Designing a nanobody against a HicA family toxin

The nanobody covers a patch where the two ends of its target, a bacterial addiction module toxin of the HicA family, come together. A loop at the start of the target chain lies beside the final helix and tail, offering proline and leucine side chains bordered by charged ones.

Target sequence: MTQLPLLSGREIIKTLARAGYYEVRQRGSHIRLRHKTRRPVTVPNYPTVSRGLLSKILRETEITVAEFADLL

Starting nanobody: EVQLVESGGGVVQPGRSLRLSCAASGFTLSKYVMHWVRQAPGKGLEWIGNIYKRGFTLYNPSLKSLVTISRDDSTNTLYLQMNSLRAEDTAIYYCARGEHPYSFNADDLAYWGKGTLVTVSS

This is the structural model for those sequences.
Amino acid sequence: MTQLPLLSGREIIKTLARAGYYEVRQRGSHIRLRHKTRRPVTVPNYPTVSRGLLSKILRETEITVAEFADLL
Amino acid sequence: EVQLVESGGGVVQPGRSLRLSCAASGFTLSKYVMHWVRQAPGKGLEWIGNIYKRGFTLYNPSLKSLVTISRDDSTNTLYLQMNSLRAEDTAIYYCARGEHPYSFNADDLAYWGKGTLVTVSS
């Protein structure tokens, strides 16, 4: 059974950077990322980001679980 | 022909460490998600962890402090480092390849090695 991994906010940001996202600002623990052609997204810089929140981030970016996994 | 050959098993004392190898031929390891799975005597398969195409590793939470998965792309070899071994770690250890590029289900592991037996015994 395949599940979304438990990742830190920094690991998620690094993985999204491989998809072309870049950090534009941080407010508190929340880091705003932009992309040339995809929707912007906010990633909390937590030591562990829940699977539900990662799923929400992937929906907002329109990146599939399979695409995200290929960037890991 | 896709082949996976595990090695490095044997009898070890409790508390010791052991590194298992999985030599792959017929494909490039870094183009697939690779897995380690074990089966203790009389038990079902227990997933140990995997390594993603770019090197991120994910582990069974119950084994996370015990194991490390790594890969040497120059030799096309997958490794499982096991530390602080206990009698309950006695098992046949298998490496396996994710069959579908986007599949993460254990049921999609079509190519398995022969296994290598690790016996933890005093």

Numbering is sequential along each chain and follows no antibody scheme. Target residues are always identified as such, and all others are the binder's. Of the binding loops, CDR2 initially covers target Pro5, Leu7, Arg18 and Asp70 through Leu72, while CDR3 reaches target Thr2 and Ala66. All structures and binding effects here are computed rather than measured, and may be mistaken.

1. Asn105 in CDR3 hydrogen-bonds to target Thr2, including its backbone. What does Asn105Ile do? Prediction: affinity is about the same, and the starting design remains the running best. Isoleucine gives up those bonds and only grazes target Gln3, suggesting that they add little, perhaps because water competes for them near the chain's end.

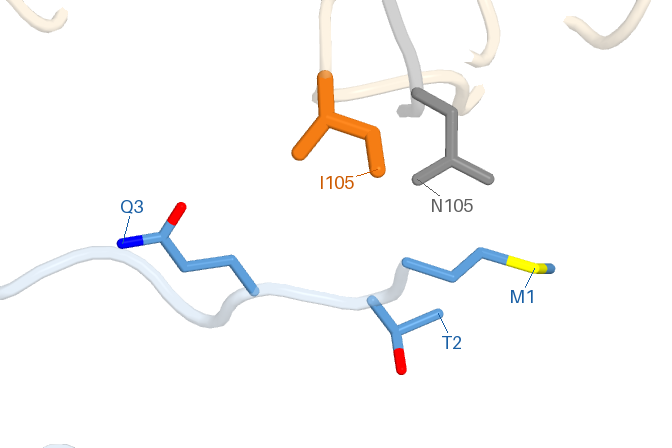
Asn105Ile beside target Met1, Thr2 and Gln3, with the old side chain gray, the new one orange and target residues blue. Only one of the repeated predictions is pictured each time, with dashes for its possible hydrogen bonds; only those that persist from model to model count as bonds in the text.

2. Arg54 rests against target Leu71, Leu72 and the like-charged Arg18, while Ser103 brushes target Thr2. How does Arg54Glu/Ser103Phe fare? Prediction: computed binding is weaker, and the pair is dropped. The variant cannot be placed reliably, so contacts offer no explanation. Glutamate might seem a natural partner for target Arg18, but its effect cannot be separated from the phenylalanine's.

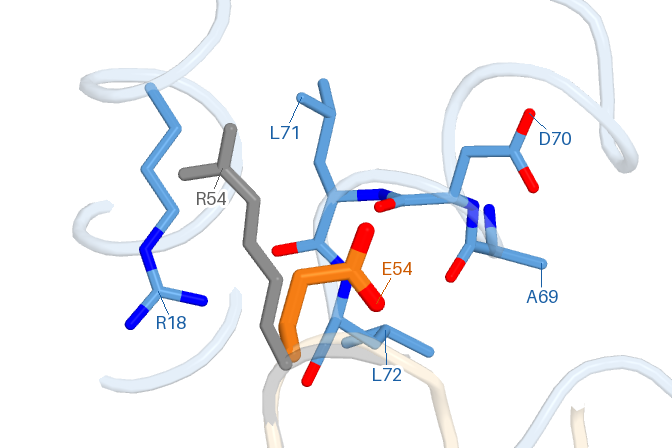
Arg54Glu laid onto the earlier pose, near target Arg18, Asp70, Leu71 and Leu72.

3. Val33 in CDR1 has no lasting target contact, and Arg54 still lies against target Arg18, Leu71 and Leu72. What follows from Val33Ile/Arg54Trp? Prediction: modelled affinity rises, and this variant becomes the running best. Trp54 covers the same target residues, while Ile33 just reaches target Ala69. A broad, neutral ring plausibly suits the leucines and relieves repulsion between the arginines, though either substitution could contribute.

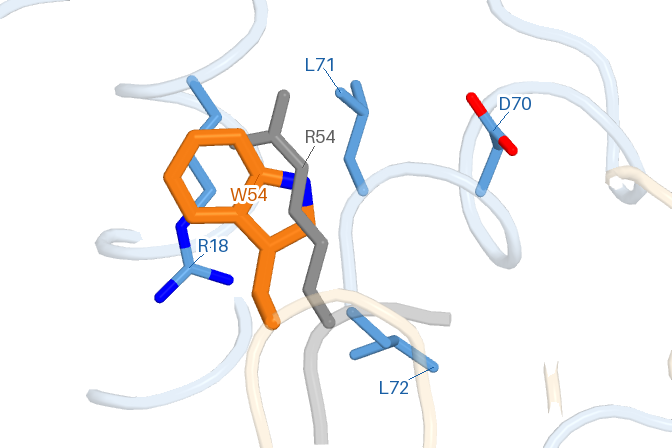
Arg54Trp with target Arg18, Asp70, Leu71 and Leu72.

4. Lys53 lies against target Asp70 and forms a salt bridge with it. What happens with Lys53Tyr? Prediction: expected affinity falls sharply, so lysine stays. No dependable bound structure emerges. Tyrosine is bulky and uncharged, and losing the attraction to the aspartate is a likely cause.

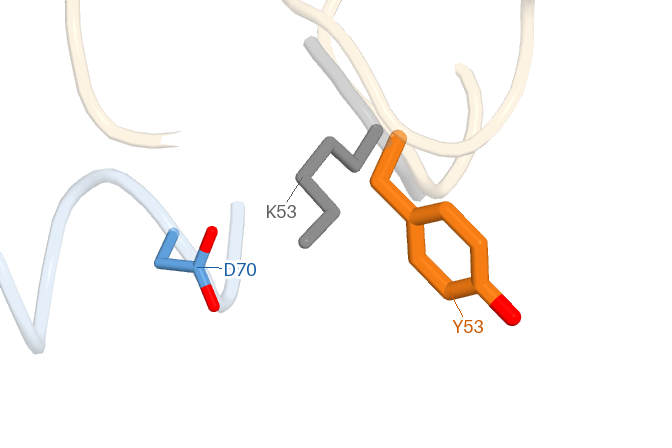
Lys53Tyr laid onto the earlier pose, beside target Asp70.

5. At that same salt bridge to target Asp70, what does Lys53Arg do? Prediction: computed affinity holds roughly level, and the running best is unchanged. Arginine preserves both the contact and the bridge, which suggests that a positive charge on a long side chain matters more than its exact shape.

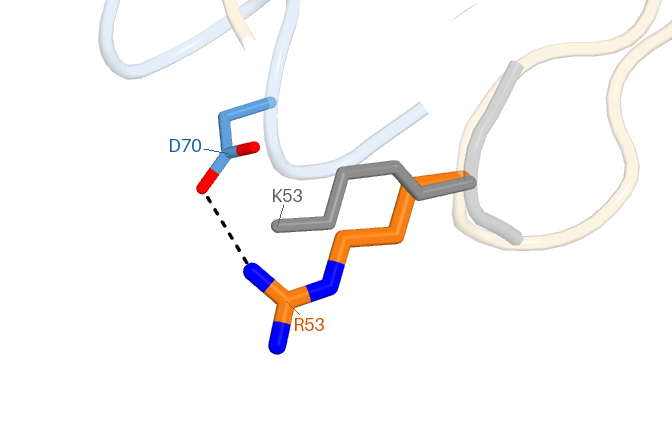
Lys53Arg beside target Asp70.

6. Gly55 lightly touches target Leu72. Asn105 now contacts target Met1 and Thr2, hydrogen-bonding to the former's backbone. How does Gly55Ile/Asn105Arg compare? Prediction: the pair is expected to destabilize the complex greatly and is set aside. Its placement is uncertain. A branched side chain in place of glycine could crowd or strain CDR2, but the new arginine may share the blame.

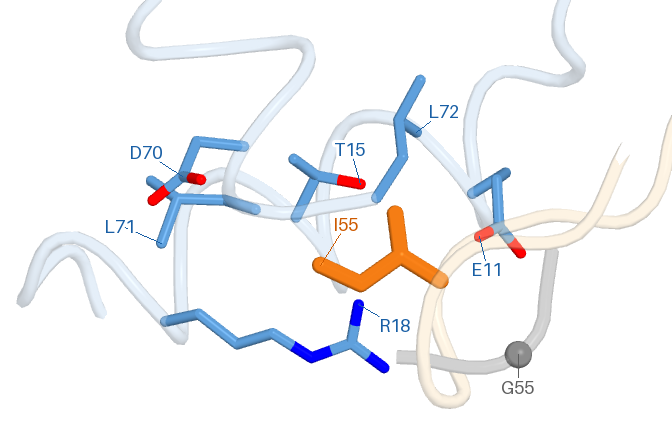
Gly55Ile laid onto the earlier pose, near target Glu11, Thr15, Arg18 and Leu72.

7. Asp107 hydrogen-bonds to the backbone of target Met1. What comes of lengthening it with Asp107Glu? Prediction: modelled binding hardly changes, and aspartate is retained. Glutamate loses the bond and only skims that methionine, another sign that polar contacts at this tip of the target count for little.

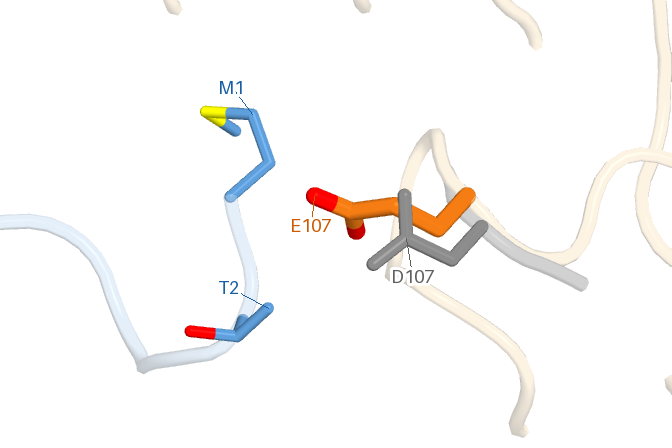
Asp107Glu with target Met1 and Thr2.

8. Gly55 sits just within reach of target Leu72. What does Gly55Phe do on its own? Prediction: computed binding is much weaker, so glycine stays. The variant has no well-defined position on the target. This time the loss belongs to position 55 alone, where a large ring probably lacks room or disturbs the loop's shape.

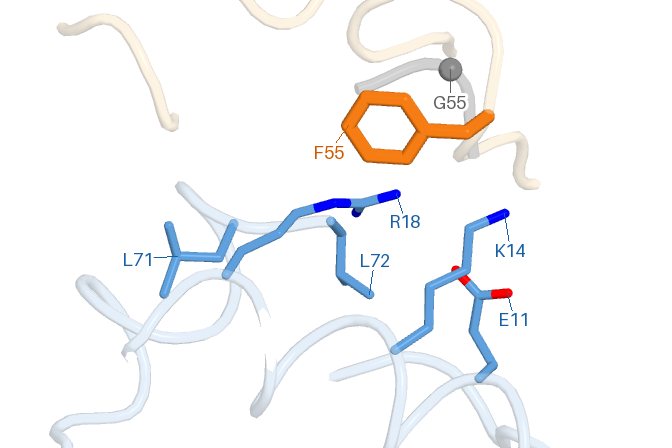
Gly55Phe laid onto the earlier pose, near target Glu11, Lys14, Arg18 and Leu72.

9. Phe104 contacts target Thr2, Gln3, Val65 and Ala69, whereas Asp108 has no persistent partner there. What is the effect of Phe104Pro/Asp108Glu? Prediction: modelled affinity increases, and both substitutions join the running best. Neither new residue steadily touches the target. However, Tyr102 now settles against target Thr2 and Ala69 and hydrogen-bonds to the backbone of target Gln3, while Lys53 keeps its salt bridge with looser packing. Proline may stiffen CDR3 in a shape that presents Tyr102, although the glutamate's share is unknown.

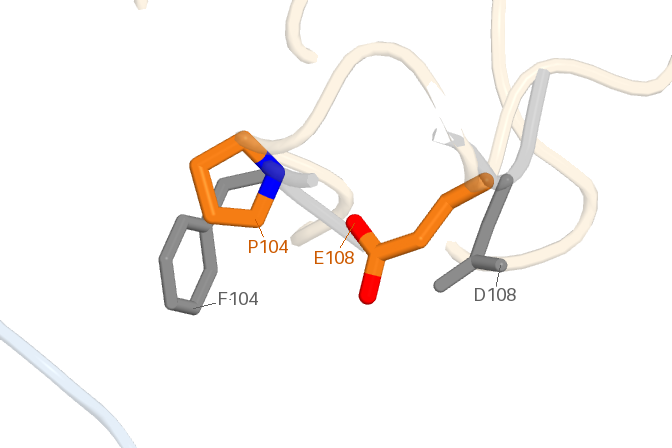
Phe104Pro/Asp108Glu, with the old binder laid onto the new pose and no target residue near enough to draw.

10. Phe56 covers target Pro5, Leu7, Glu11 and Leu72, sharing a backbone hydrogen bond with the last. Tyr102 meets target Thr2, Gln3 and Ala69. What about Phe56Trp/Tyr102Phe? Prediction: expected affinity is similar, and neither substitution is kept. Trp56 retains all but the contact with target Glu11. Phe102 loses the hydrogen bond but adds target Pro5, Val65 and Leu72. Elsewhere, Lys53 regains its packing, Pro101 meets target Ala69, and Leu58 leaves target Pro5. These gains and losses may cancel.

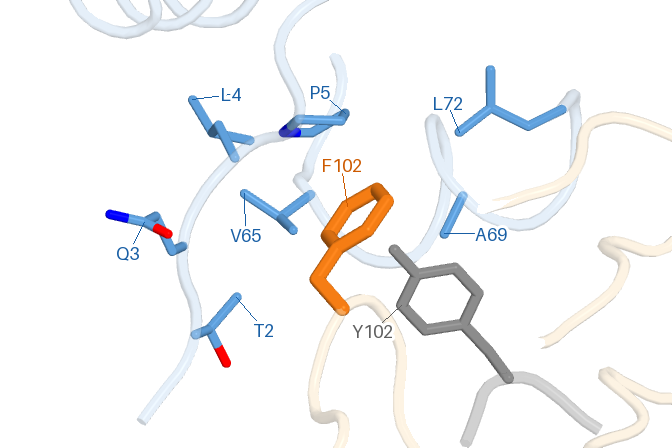
Tyr102Phe, with the old binder laid onto the new pose, near target Thr2, Gln3, Pro5, Val65, Ala69 and Leu72.

11. Gly55 still grazes target Leu72. How does Gly55Ala turn out? Prediction: computed binding is essentially unchanged, and the running best keeps glycine. Alanine makes the same faint contact. The position evidently tolerates a methyl group, so size is the likelier problem with phenylalanine.

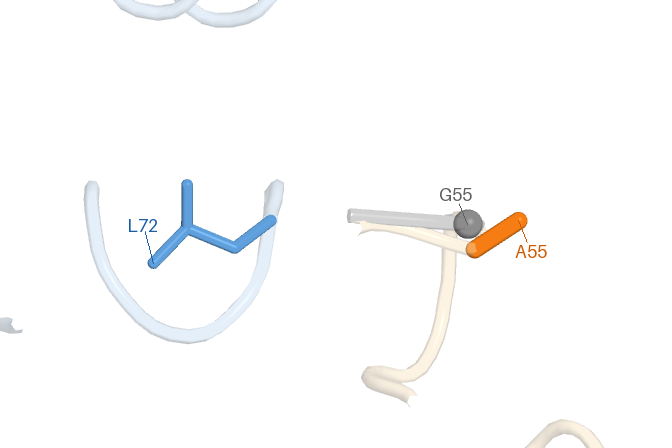
Gly55Ala beside target Leu72.

12. Leu58 leans on target Pro5, and Tyr102 engages target Thr2, Gln3 and Ala69. What does Leu58Glu/Tyr102Phe bring? Prediction: modelled affinity decreases steeply, and the variant is discarded. It yields no trustworthy arrangement. Since Phe102 is tolerated in variant 10, suspicion falls on placing a charge beside the target's nonpolar proline, though Leu58Glu is not tested alone.

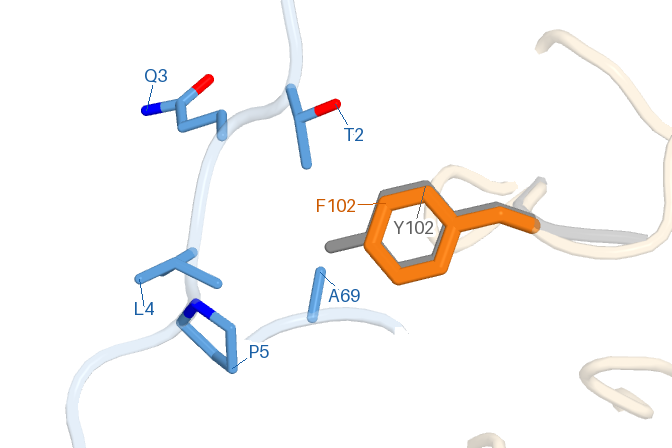
Tyr102Phe laid onto the earlier pose, near target Thr2, Gln3, Pro5 and Ala69.

13. Lys53 is held to target Asp70 by its salt bridge. What happens with Lys53His? Prediction: the substitution is expected to destabilize the complex severely, and lysine remains. The bound geometry is unresolved. Histidine is shorter and mostly uncharged at neutral pH, so this fits the tyrosine and arginine results: the position appears to need both charge and reach.

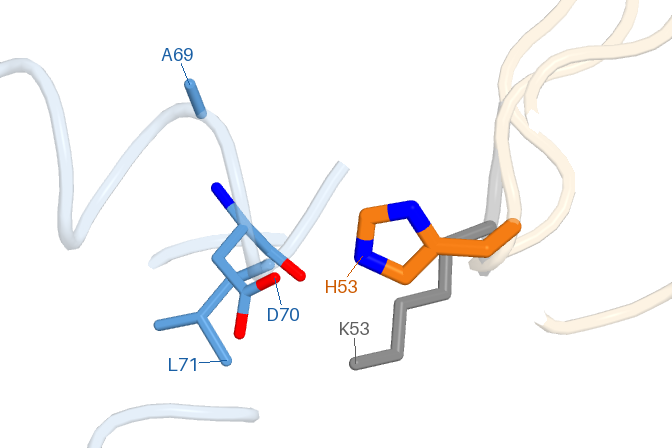
Lys53His laid onto the earlier pose, near target Ala69, Asp70 and Leu71.

14. Phe56 spans target Pro5, Leu7, Glu11 and Leu72. What is the result of Phe56Ala? Prediction: computed binding is far weaker, so phenylalanine stays. The binder shifts, and Ala56 holds only target Leu72, with the backbone hydrogen bond intact. Given that tryptophan is tolerated in variant 10, a large ring seems to supply nonpolar coverage that the bond cannot replace.

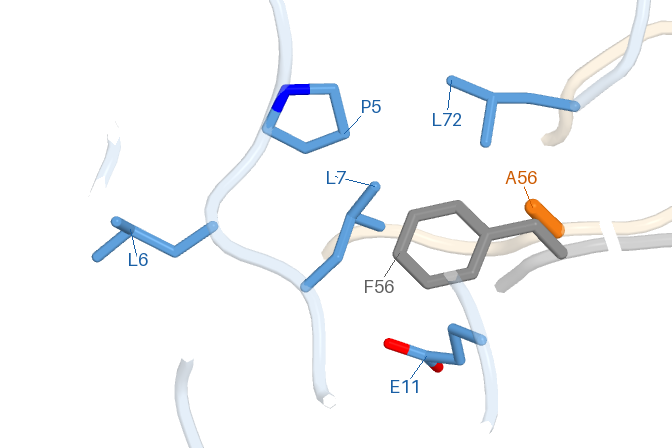
Phe56Ala with target Pro5, Leu7, Glu11 and Leu72.

15. Lys53 pairs with target Asp70. Trp54 covers target Arg18, Leu71 and Leu72 and hydrogen-bonds to the target backbone at Asp70 and Leu72. How does Lys53Arg/Trp54Arg fare? Prediction: modelled affinity falls a long way, and the running best stands. Arg53 maintains the salt bridge. Arg54 keeps most contacts but loses the backbone bond to target Leu72, and Tyr102 disengages as Pro104 meets target Thr2. Because Lys53Arg alone is neutral in variant 5, the likely cause is trading tryptophan for a positive charge beside target Arg18.

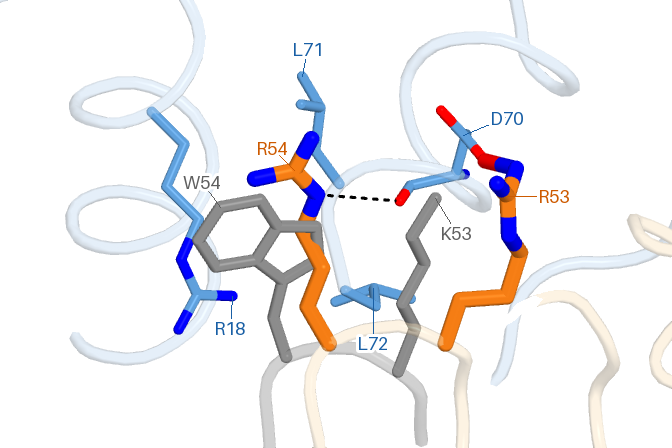
Lys53Arg/Trp54Arg with target Arg18, Asp70, Leu71 and Leu72.

16. Leu29 in CDR1 makes no sustained contact with the target. What does Leu29Phe do? Prediction: computed binding is stronger, making this the running best. Phe29 has no regular target partner either, so contacts do not explain the gain. The larger side chain might support the binding loops from within the nanobody.

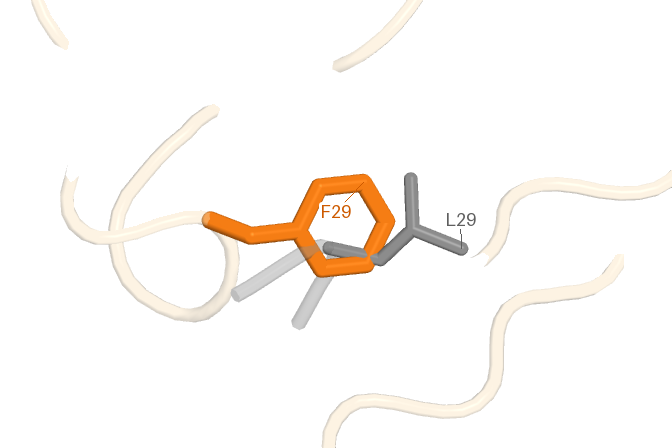
Leu29Phe, with no target residue near enough to draw.

17. Tyr52 lies against target Pro5 and Leu72, and Gly55 now shares a backbone hydrogen bond with that leucine. What follows from Tyr52Asn/Gly55Ser? Prediction: expected affinity decreases greatly, and neither substitution is carried forward. No reliable complex is found. Asparagine may leave the nonpolar patch uncovered, serine may disturb the turn, or both.

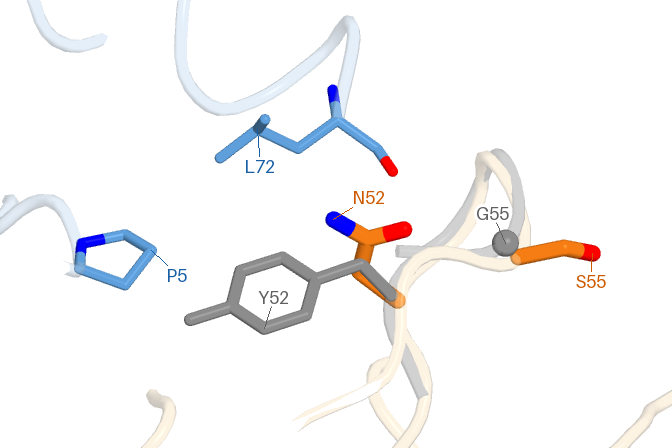
Tyr52Asn/Gly55Ser laid onto the earlier pose, beside target Pro5 and Leu72.

18. With Tyr52 on target Pro5 and Leu72, and Tyr102 on target Thr2, Gln3 and Ala69, how does Tyr52Glu/Tyr102Phe compare? Prediction: modelled binding is much weaker, leaving the running best in place. Where this variant sits is unclear. The earlier tolerance of Phe102 points tentatively to Tyr52Glu, which replaces a ring with a charge against nonpolar side chains.

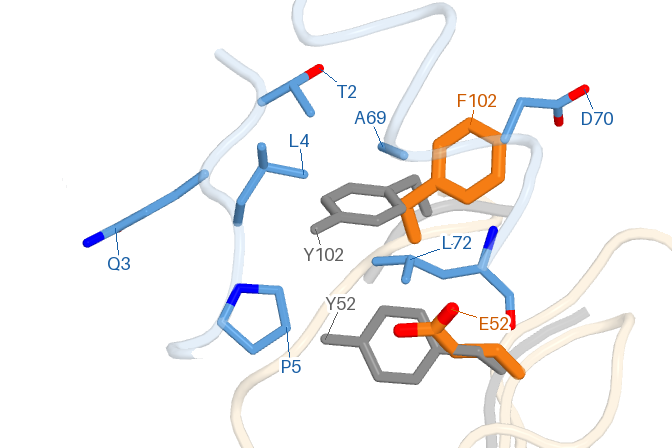
Tyr52Glu/Tyr102Phe laid onto the earlier pose, near target Thr2, Gln3, Pro5, Ala69 and Leu72.

The best design overall is variant 16, carrying Leu29Phe/Val33Ile/Arg54Trp/Phe104Pro/Asp108Glu. Its predicted binding is far stronger than the starting nanobody's, and its interface is modelled with moderate confidence.

Final nanobody: EVQLVESGGGVVQPGRSLRLSCAASGFTFSKYIMHWVRQAPGKGLEWIGNIYKWGFTLYNPSLKSLVTISRDDSTNTLYLQMNSLRAEDTAIYYCARGEHPYSPNADELAYWGKGTLVTVSS

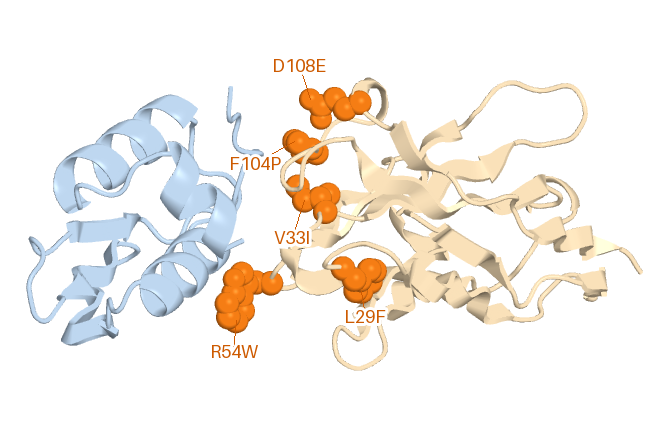
The whole final complex, with the target pale blue, the binder pale orange and side chains that differ from the start as orange spheres.

The predictions favor a binder whose CDR2 surrounds target Leu72 and the neighboring Pro5 with aromatic side chains, supported by backbone hydrogen bonds to that leucine. Position 53 calls for lysine or arginine to pair with target Asp70, position 54 for tryptophan against target Arg18 and the terminal leucines, position 55 for glycine or alanine, and position 56 for a large ring. Tyr52 and Leu58 appear worth keeping, although that evidence comes from paired substitutions.

In CDR3, Tyr102 carries the contact, while hydrogen bonds from positions 105 and 107 seem dispensable. Residues outside the interface matter too, since Phe29 and the combination of Pro104 with Glu108 both raise predicted affinity. The predictions argue against uncharged rings at 53, bulk at 55 and a small side chain at 56, and, less directly, against charged residues at 52, 54 and 58.